User: The target is a molecular chaperone from Lachnospiraceae, possibly just one domain of it.

Target sequence: MEDNRKEQVEALEALKDYNPKICKALNEIIPELKGEKKEDTQEYVDHIFRGVNWELQVINGTLSLLNEKEEQISKSKLNDIIAHINDAYVSKMDEKLAQVIEEELLPFAKALGGCVEKALA

Starting nanobody: EVQLVESGGGTVQPGGSLRLSCEVSGTDFNFQTLGWDRQAPGKQRELVATINLFGITNYADSVKGRFAISRDKDKNTVYLEMNNLKPEDTAVYYCDVESLKPGSFKRERSWGQGTQVTVSS

Computed backbone of the complex, before any changes:
Amino acid sequence: MEDNRKEQVEALEALKDYNPKICKALNEIIPELKGEKKEDTQEYVDHIFRGVNWELQVINGTLSLLNEKEEQISKSKLNDIIAHINDAYVSKMDEKLAQVIEEELLPFAKALGGCVEKALA
Amino acid sequence: EVQLVESGGGTVQPGGSLRLSCEVSGTDFNFQTLGWDRQAPGKQRELVATINLFGITNYADSVKGRFAISRDKDKNTVYLEMNNLKPEDTAVYYCDVESLKPGSFKRERSWGQGTQVTVSS
Repeated sequence: MEDNRKEQVEALEALKDYNPKICKALNEIIPELKGEKKEDTQEYVDHIFRGVNWELQVINGTLSLLNEKEEQISKSKLNDIIAHINDAYVSKMDEKLAQVIEEELLPFAKALGGCVEKALA
Repeated sequence: EVQLVESGGGTVQPGGSLRLSCEVSGTDFNFQTLGWDRQAPGKQRELVATINLFGITNYADSVKGRFAISRDKDKNTVYLEMNNLKPEDTAVYYCDVESLKPGSFKRERSWGQGTQVTVSS
């Protein structure tokens, strides 16, 4: 395997800069899914999940660096969150999706910033 | 190191059905956006269908309602069910994996050798 540490650092720096936007968007979408829907709520949900998809791909590609100093992110936890989001999204039940976002995805995203900063220190 | 092996192509009459399969190896199947492209003689390659890590699907307008993408995580296989086939669906169909390069937003794509689908009477 080629040494890609520089690329992992660059990806984590991009993730660090982007993640606050995801956290903000997740906070905004929760009440919309709970009943305060707007004309563009579904388009916003789809946009958010494209961003979250990118974050999870970065995390998966940088796990060795993220966990180098100490185990911070479990791959099994990532798979659980993905599965629960999948189940909620395909169910078409807005409140179920809001619940998974509020209870699982948002807390993970909020903790992610600290994990990235520790790996980059 | 990503390998994509398509199968299931063939010749069918208009109105017929085919199921394409693609076995994916050399990458973490659960964390990728998977898809199908096609290229008809004399035309540009076009995106047919995608499925992301959350199971969210997108389709080209020309195939909506007739084609269905799915995946089997246990078999590392992505499928394309093609129904009500028309002569204009004749093309080489390619399986693809799409991810982002670490440290940038640039897409990376890997694809297979393709499988021929011919719709003719």

How does this design sit?

Expert: It lies across the target's helices. In CDR1, Phe31 rests against target Asn60, Lys75, Leu78, Asn79 and Ile82 and makes a backbone hydrogen bond to Gln57, while binder Asp28 forms a salt bridge with target Lys75. In CDR2, Leu53, Phe54 and Ile56 cover a largely hydrophobic target patch including Phe49, Val52, Leu56, Ile82, Ile85 and Tyr89. In CDR3, Leu100 and Phe105 meet target Trp54.

Numbering is sequential along each chain, not an antibody scheme. All structures and binding effects here are predictions, so experiments might show otherwise.

User: What happens with F31I and L100I?

Expert: The modelled interface deteriorates sharply. The binder gives up the ring beside target Ile82 and reshapes its contact with target Trp54. No reliable pose emerges, so the damage cannot be traced to either change.

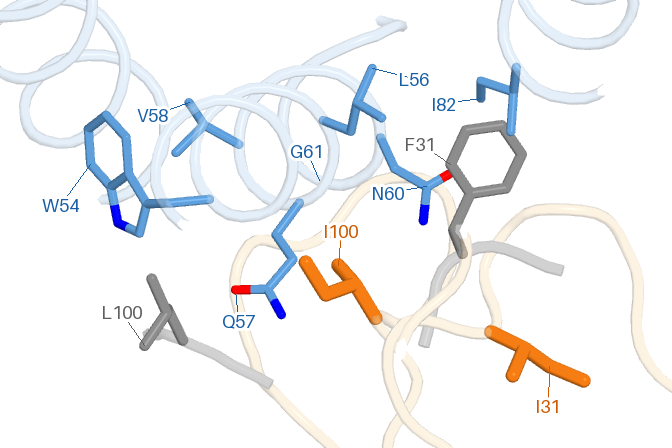
F31I and L100I near target Trp54 and Ile82, with old side chains gray, new ones orange and target residues blue. These views use one predicted model apiece and draw its polar contacts as dashes; the text goes by what most predictions agree on, which may be fewer bonds.

User: And N30S with F54N?

Expert: This mutant also deteriorates greatly and cannot be placed with confidence. Binder Asn30 has no stable contact to lose, whereas Phe54 sits among target Phe49, Val52 and Ile85. A small polar amide is probably a poor substitute there.

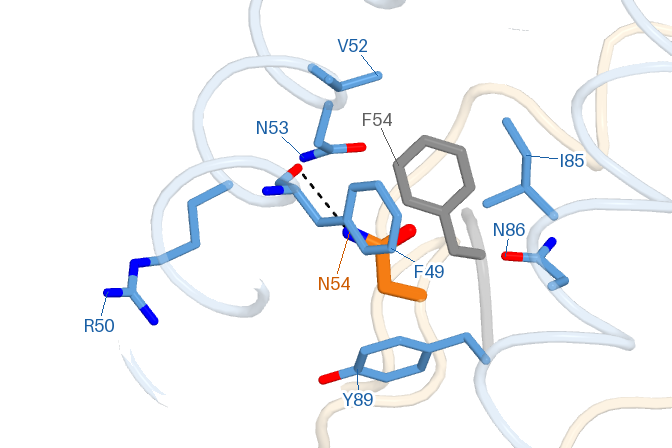
F54N beside target Phe49, Val52 and Ile85.

User: What about D28A with L100M?

Expert: The modelled interface deteriorates badly, leaving the pose uncertain. Alanine cannot keep the salt bridge to target Lys75, and methionine puts a more flexible chain by target Trp54. Either could matter.

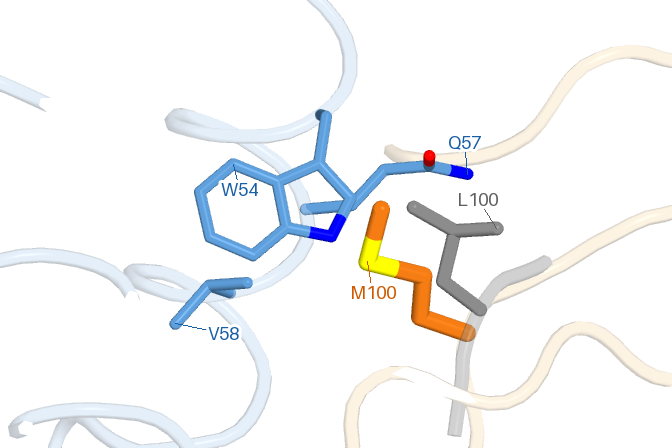
L100M, overlaid on the earlier pose, near target Trp54, Gln57 and Val58.

User: How do T33G and G55A fare?

Expert: The modelled interface deteriorates, so the starting design remains the incumbent. Binder position 33 loses a glancing contact with target Asn53, and the new Ala55 grazes target Asn86, Tyr89 and Val90. The backbone hydrogen bond to Asn86 passes from binder Phe54 to Leu53, which leaves target Ile82, suggesting that CDR2 shifts.

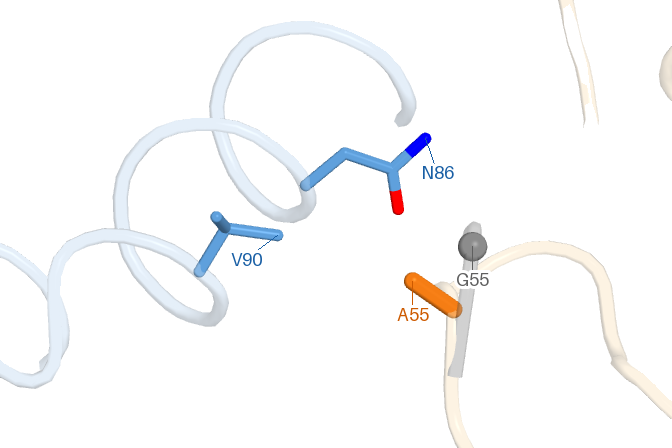
G55A beside target Asn86 and Val90.

User: What do F31Y and L100V do?

Expert: The modelled interface improves, and this mutant becomes the incumbent. Tyr31 keeps much of the old ring's packing and adds a hydrogen bond to target Asn79, as suits a partly polar site. Val100 lies against target Gln57 instead of Trp54. Nearby, binder Gly103 gains backbone hydrogen bonds with target Gln8 and Gly61, and binder Ser104 bonds to target Glu7. CDR3 seems to settle differently, but neither change can take sole credit.

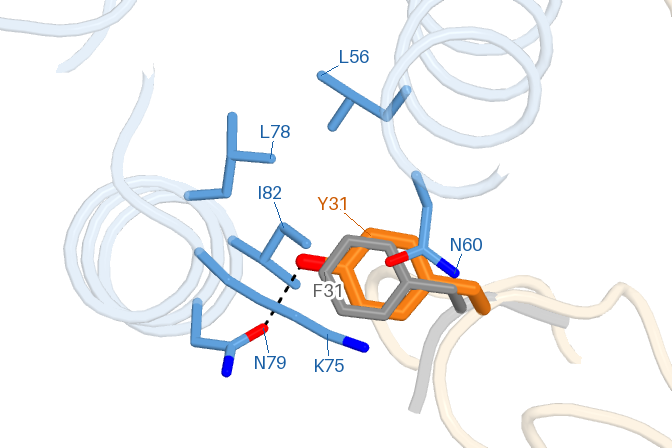
F31Y among target Asn60, Lys75, Asn79 and Ile82.

User: What about Q32W with E98Q?

Expert: A steep deterioration follows, with no dependable pose. In the incumbent, Gln32 hydrogen-bonds to target Gln57, and binder Glu98 makes a backbone bond to the same residue. A bulky indole or the lost charge may upset that polar cluster.

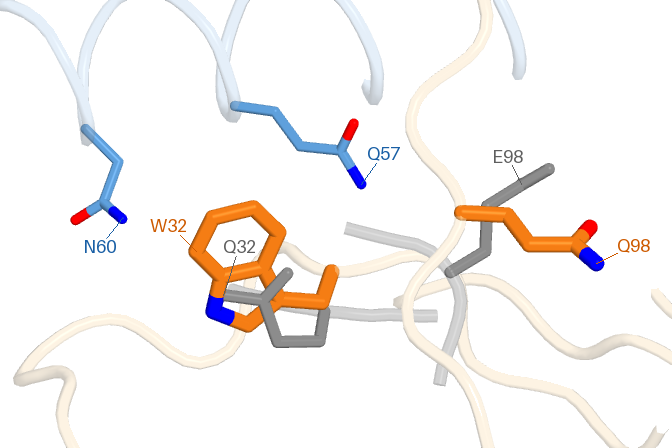
Q32W and E98Q near target Gln57 and Asn60.

User: And Y31F with S104R?

Expert: The modelled interface deteriorates markedly. Phe31 still packs but has no hydroxyl for target Asn79, and Arg104 loses serine's hold on target Glu7. The backbone bonds of binder Gly103 disappear too, so both loops may contribute.

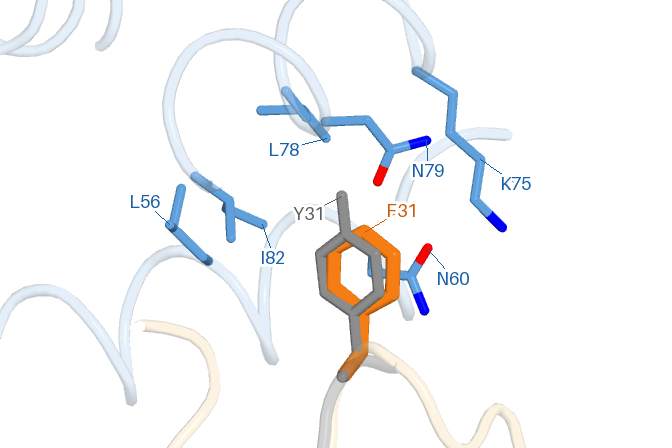
Y31F beside target Lys75, Asn79 and Ile82.

User: How does G55R with I56L turn out?

Expert: It deteriorates heavily. Arg55, like the glycine, only brushes target Asn86, while the binder's new Leu56 reaches target Asp46 and Phe49 as well as Tyr89. However, binder Phe54 loses target Ile82 and its backbone bond to Asn86. The added contacts seem to come at this ring's expense.

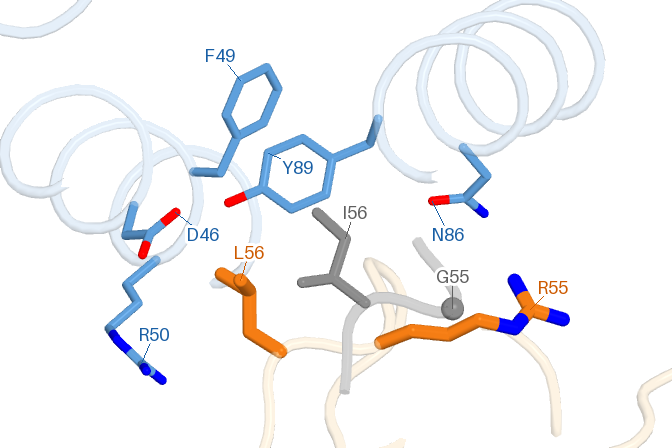
G55R and I56L near target Asp46, Phe49, Asn86 and Tyr89.

User: What comes of T33V and R107Q?

Expert: They improve the modelled interface, and both are carried forward. Val33 skims target Asn53 and Gln57 as threonine does. Gln107 keeps arginine's packing against target Trp54 and adds a hydrogen bond to Gln57. That amide bond plausibly helps, even though binder Ser104 lets go of target Glu7.

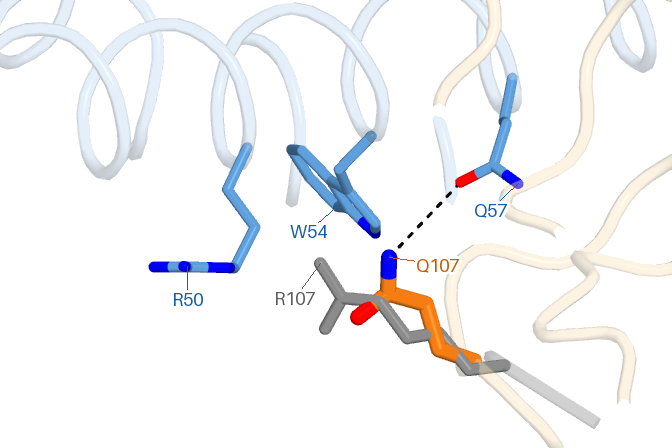
R107Q beside target Trp54 and Gln57.

User: And L53F with S104T?

Expert: The deterioration is large, and the pose is unresolved. The incumbent's Leu53 fits against target Asn53, Leu56 and Ile82, where a rigid ring may be too big. Binder Ser104 now makes only faint contact, though its change cannot be cleared.

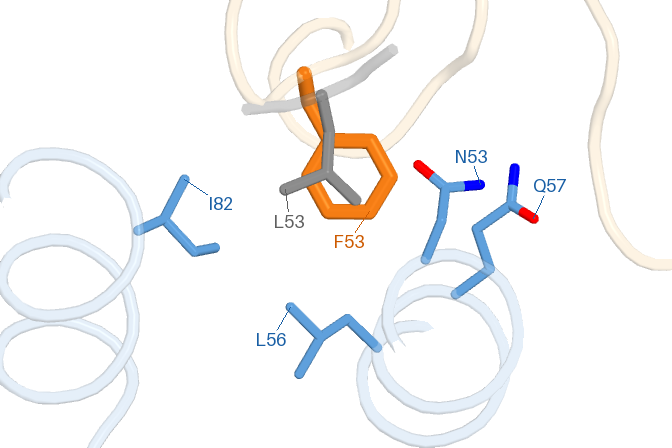
L53F near target Asn53, Leu56 and Ile82.

User: What about Y31K with F54A?

Expert: The modelled interface deteriorates severely, with no trustworthy placement. Both binder rings that press on target Leu56 and Ile82 are gone. Alanine likely leaves a gap, and lysine would bring positive charge near target Lys75.

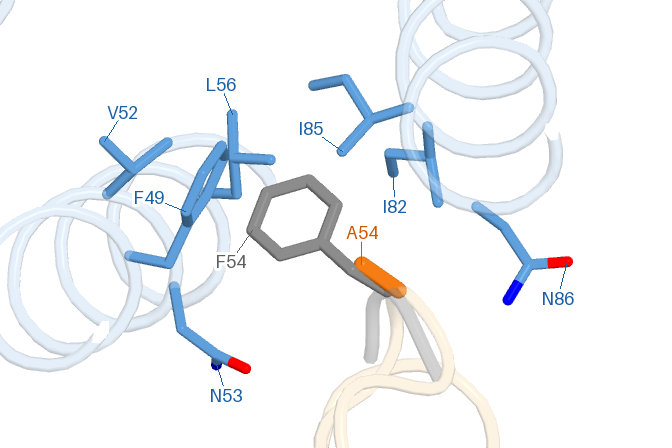
F54A, overlaid on the earlier pose, among target Phe49, Leu56 and Ile82.

User: How do L53Q and V100A do?

Expert: They bring a strong deterioration. Binder Gln53 hydrogen-bonds to target Asn53 and Asn86 but loses leucine's packing against Asn53 and Leu56. Binder Ala100 stays on target Gln57 and adds a backbone bond, while binder Gln32 loses its bond there. New polar contacts apparently fail to repay these losses.

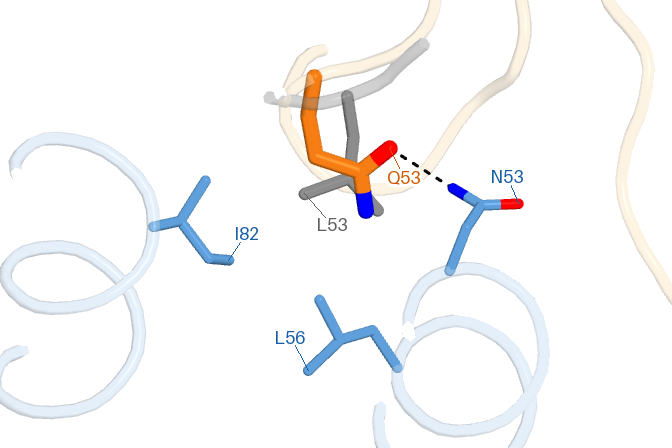
L53Q beside target Asn53, Leu56 and Ile82.

User: And N58S with F105L?

Expert: The modelled interface deteriorates substantially. Ser58 gives up only a marginal contact with target Asp46. Leu105 touches target Ala11, Ala14 and Trp54, but lacks phenylalanine's contact with Glu10 and backbone bond to Trp54. Binder Gln107 also loses its bond to target Gln57. A broad ring may span these helices better.

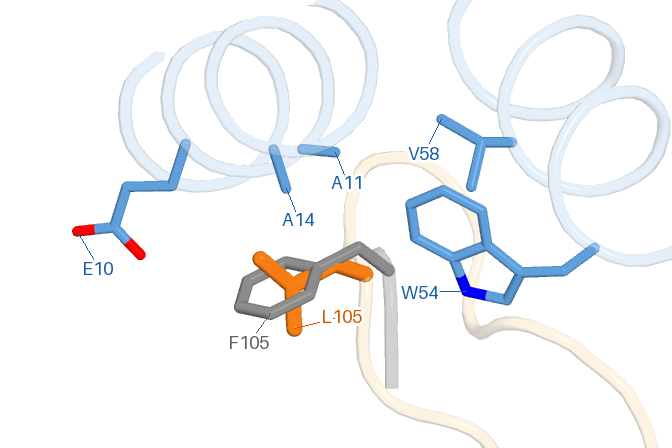
F105L among target Glu10, Ala11, Ala14 and Trp54.

User: What happens with I56T and P102F?

Expert: This mutant deteriorates greatly. Thr56 keeps target Tyr89 but loses Phe49, and binder Phe102 finds no lasting contact where proline grazes target Asn4 and Gly61. Binder Phe54 also loses its backbone bond to target Asn86. Reduced hydrophobic cover and a looser CDR3 are both possible causes.

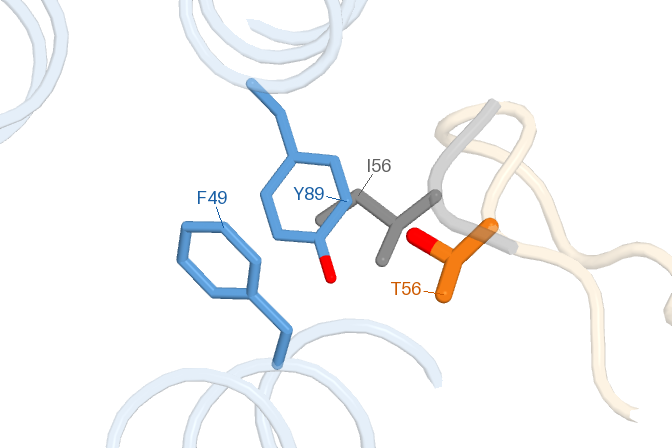
I56T beside target Phe49 and Tyr89.

User: What about F54Y with P102V?

Expert: The modelled interface deteriorates sharply. Tyr54 gains hydrogen bonds to the target backbone at Phe49 and Asn53 but loses Ile82, and binder Leu53 loses its backbone bond to target Asn53. Val102 sits more firmly against target Gly61, yet binder Gly103 no longer bonds there. Each change may displace a useful neighbor.

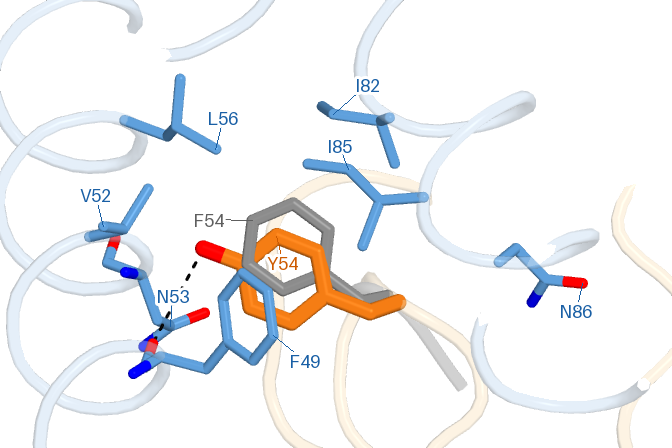
F54Y among target Phe49, Asn53 and Ile82.

User: And F105Y with R109H?

Expert: The modelled interface improves, making this the incumbent. Tyr105 keeps target Glu10, Ala11, Ala14 and the backbone bond to Trp54, and now also packs against that tryptophan. Binder position 109 has no consistent contact before or after, so the ring is the likelier explanation, though it is not tested alone.

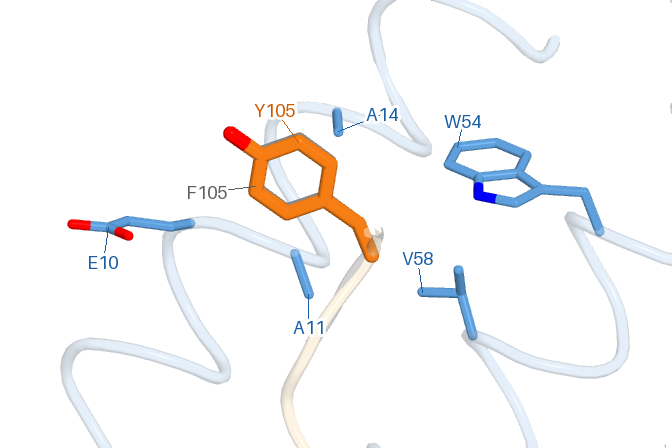
F105Y among target Glu10, Ala11, Ala14 and Trp54.

User: How do Y31Q and P102E fare?

Expert: A large deterioration results. Gln31 hydrogen-bonds to target Asn60 but forfeits tyrosine's packing and its bonds to target Gln57 and Asn79. Glu102 leans more closely on target Gly61, while binder Asp28 and Gln107 lose hydrogen bonds. The missing ring is a plausible cause.

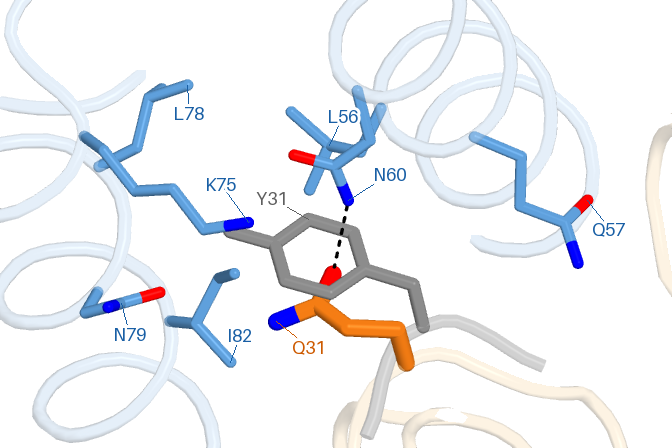
Y31Q near target Gln57, Asn60 and Asn79.

User: What about Y31F with L53R?

Expert: The modelled interface deteriorates drastically, without a credible pose. Phenylalanine removes the hydroxyl that bonds to target Asn79, and arginine would put a long charged chain by target Leu56 and Ile82, probably a poor match.

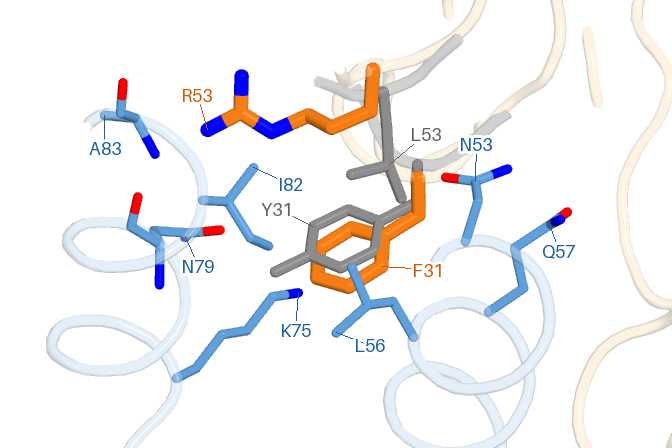
Y31F and L53R near target Leu56, Asn79 and Ile82.

User: Which design is best overall?

Expert: The incumbent carrying F31Y, T33V, L100V, F105Y, R107Q and R109H. Its interface is confidently predicted and greatly improved over the start.

Its sequence: EVQLVESGGGTVQPGGSLRLSCEVSGTDFNYQVLGWDRQAPGKQRELVATINLFGITNYADSVKGRFAISRDKDKNTVYLEMNNLKPEDTAVYYCDVESVKPGSYKQEHSWGQGTQVTVSS

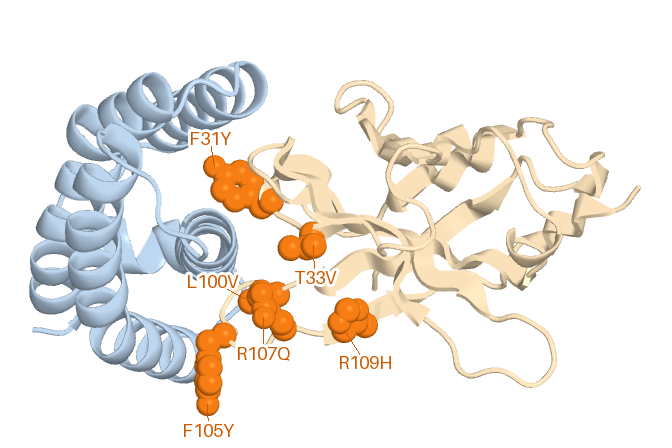
The whole final complex, with the target pale blue, the binder pale orange and side chains that differ from the start as orange spheres.

User: So what does this target want from a binder?

Expert: The predictions favor aromatic anchors matched to their surroundings: Tyr31 where its hydroxyl reaches target Asn79, Phe54 in the hydrophobic patch around target Phe49 and Ile82, and Tyr105 between target Ala11 and Trp54. Binder Leu53 and Ile56 complete the hydrophobic cover, with glycine preferred at 55.

They also favor a cluster around target Gln57, with hydrogen bonds from binder Gln32, Glu98 and Gln107 and packing from Val100. Binder Asp28 supplies an acid for target Lys75, and binder Gly103 a backbone bond to target Gly61.

Because the changes come in pairs, these individual preferences are inferences. Still, the predictions argue against removing the anchor rings, making binder positions 53, 54 or 56 polar, enlarging 53 or 55, and gaining a contact at the cost of a neighbor's backbone hydrogen bond.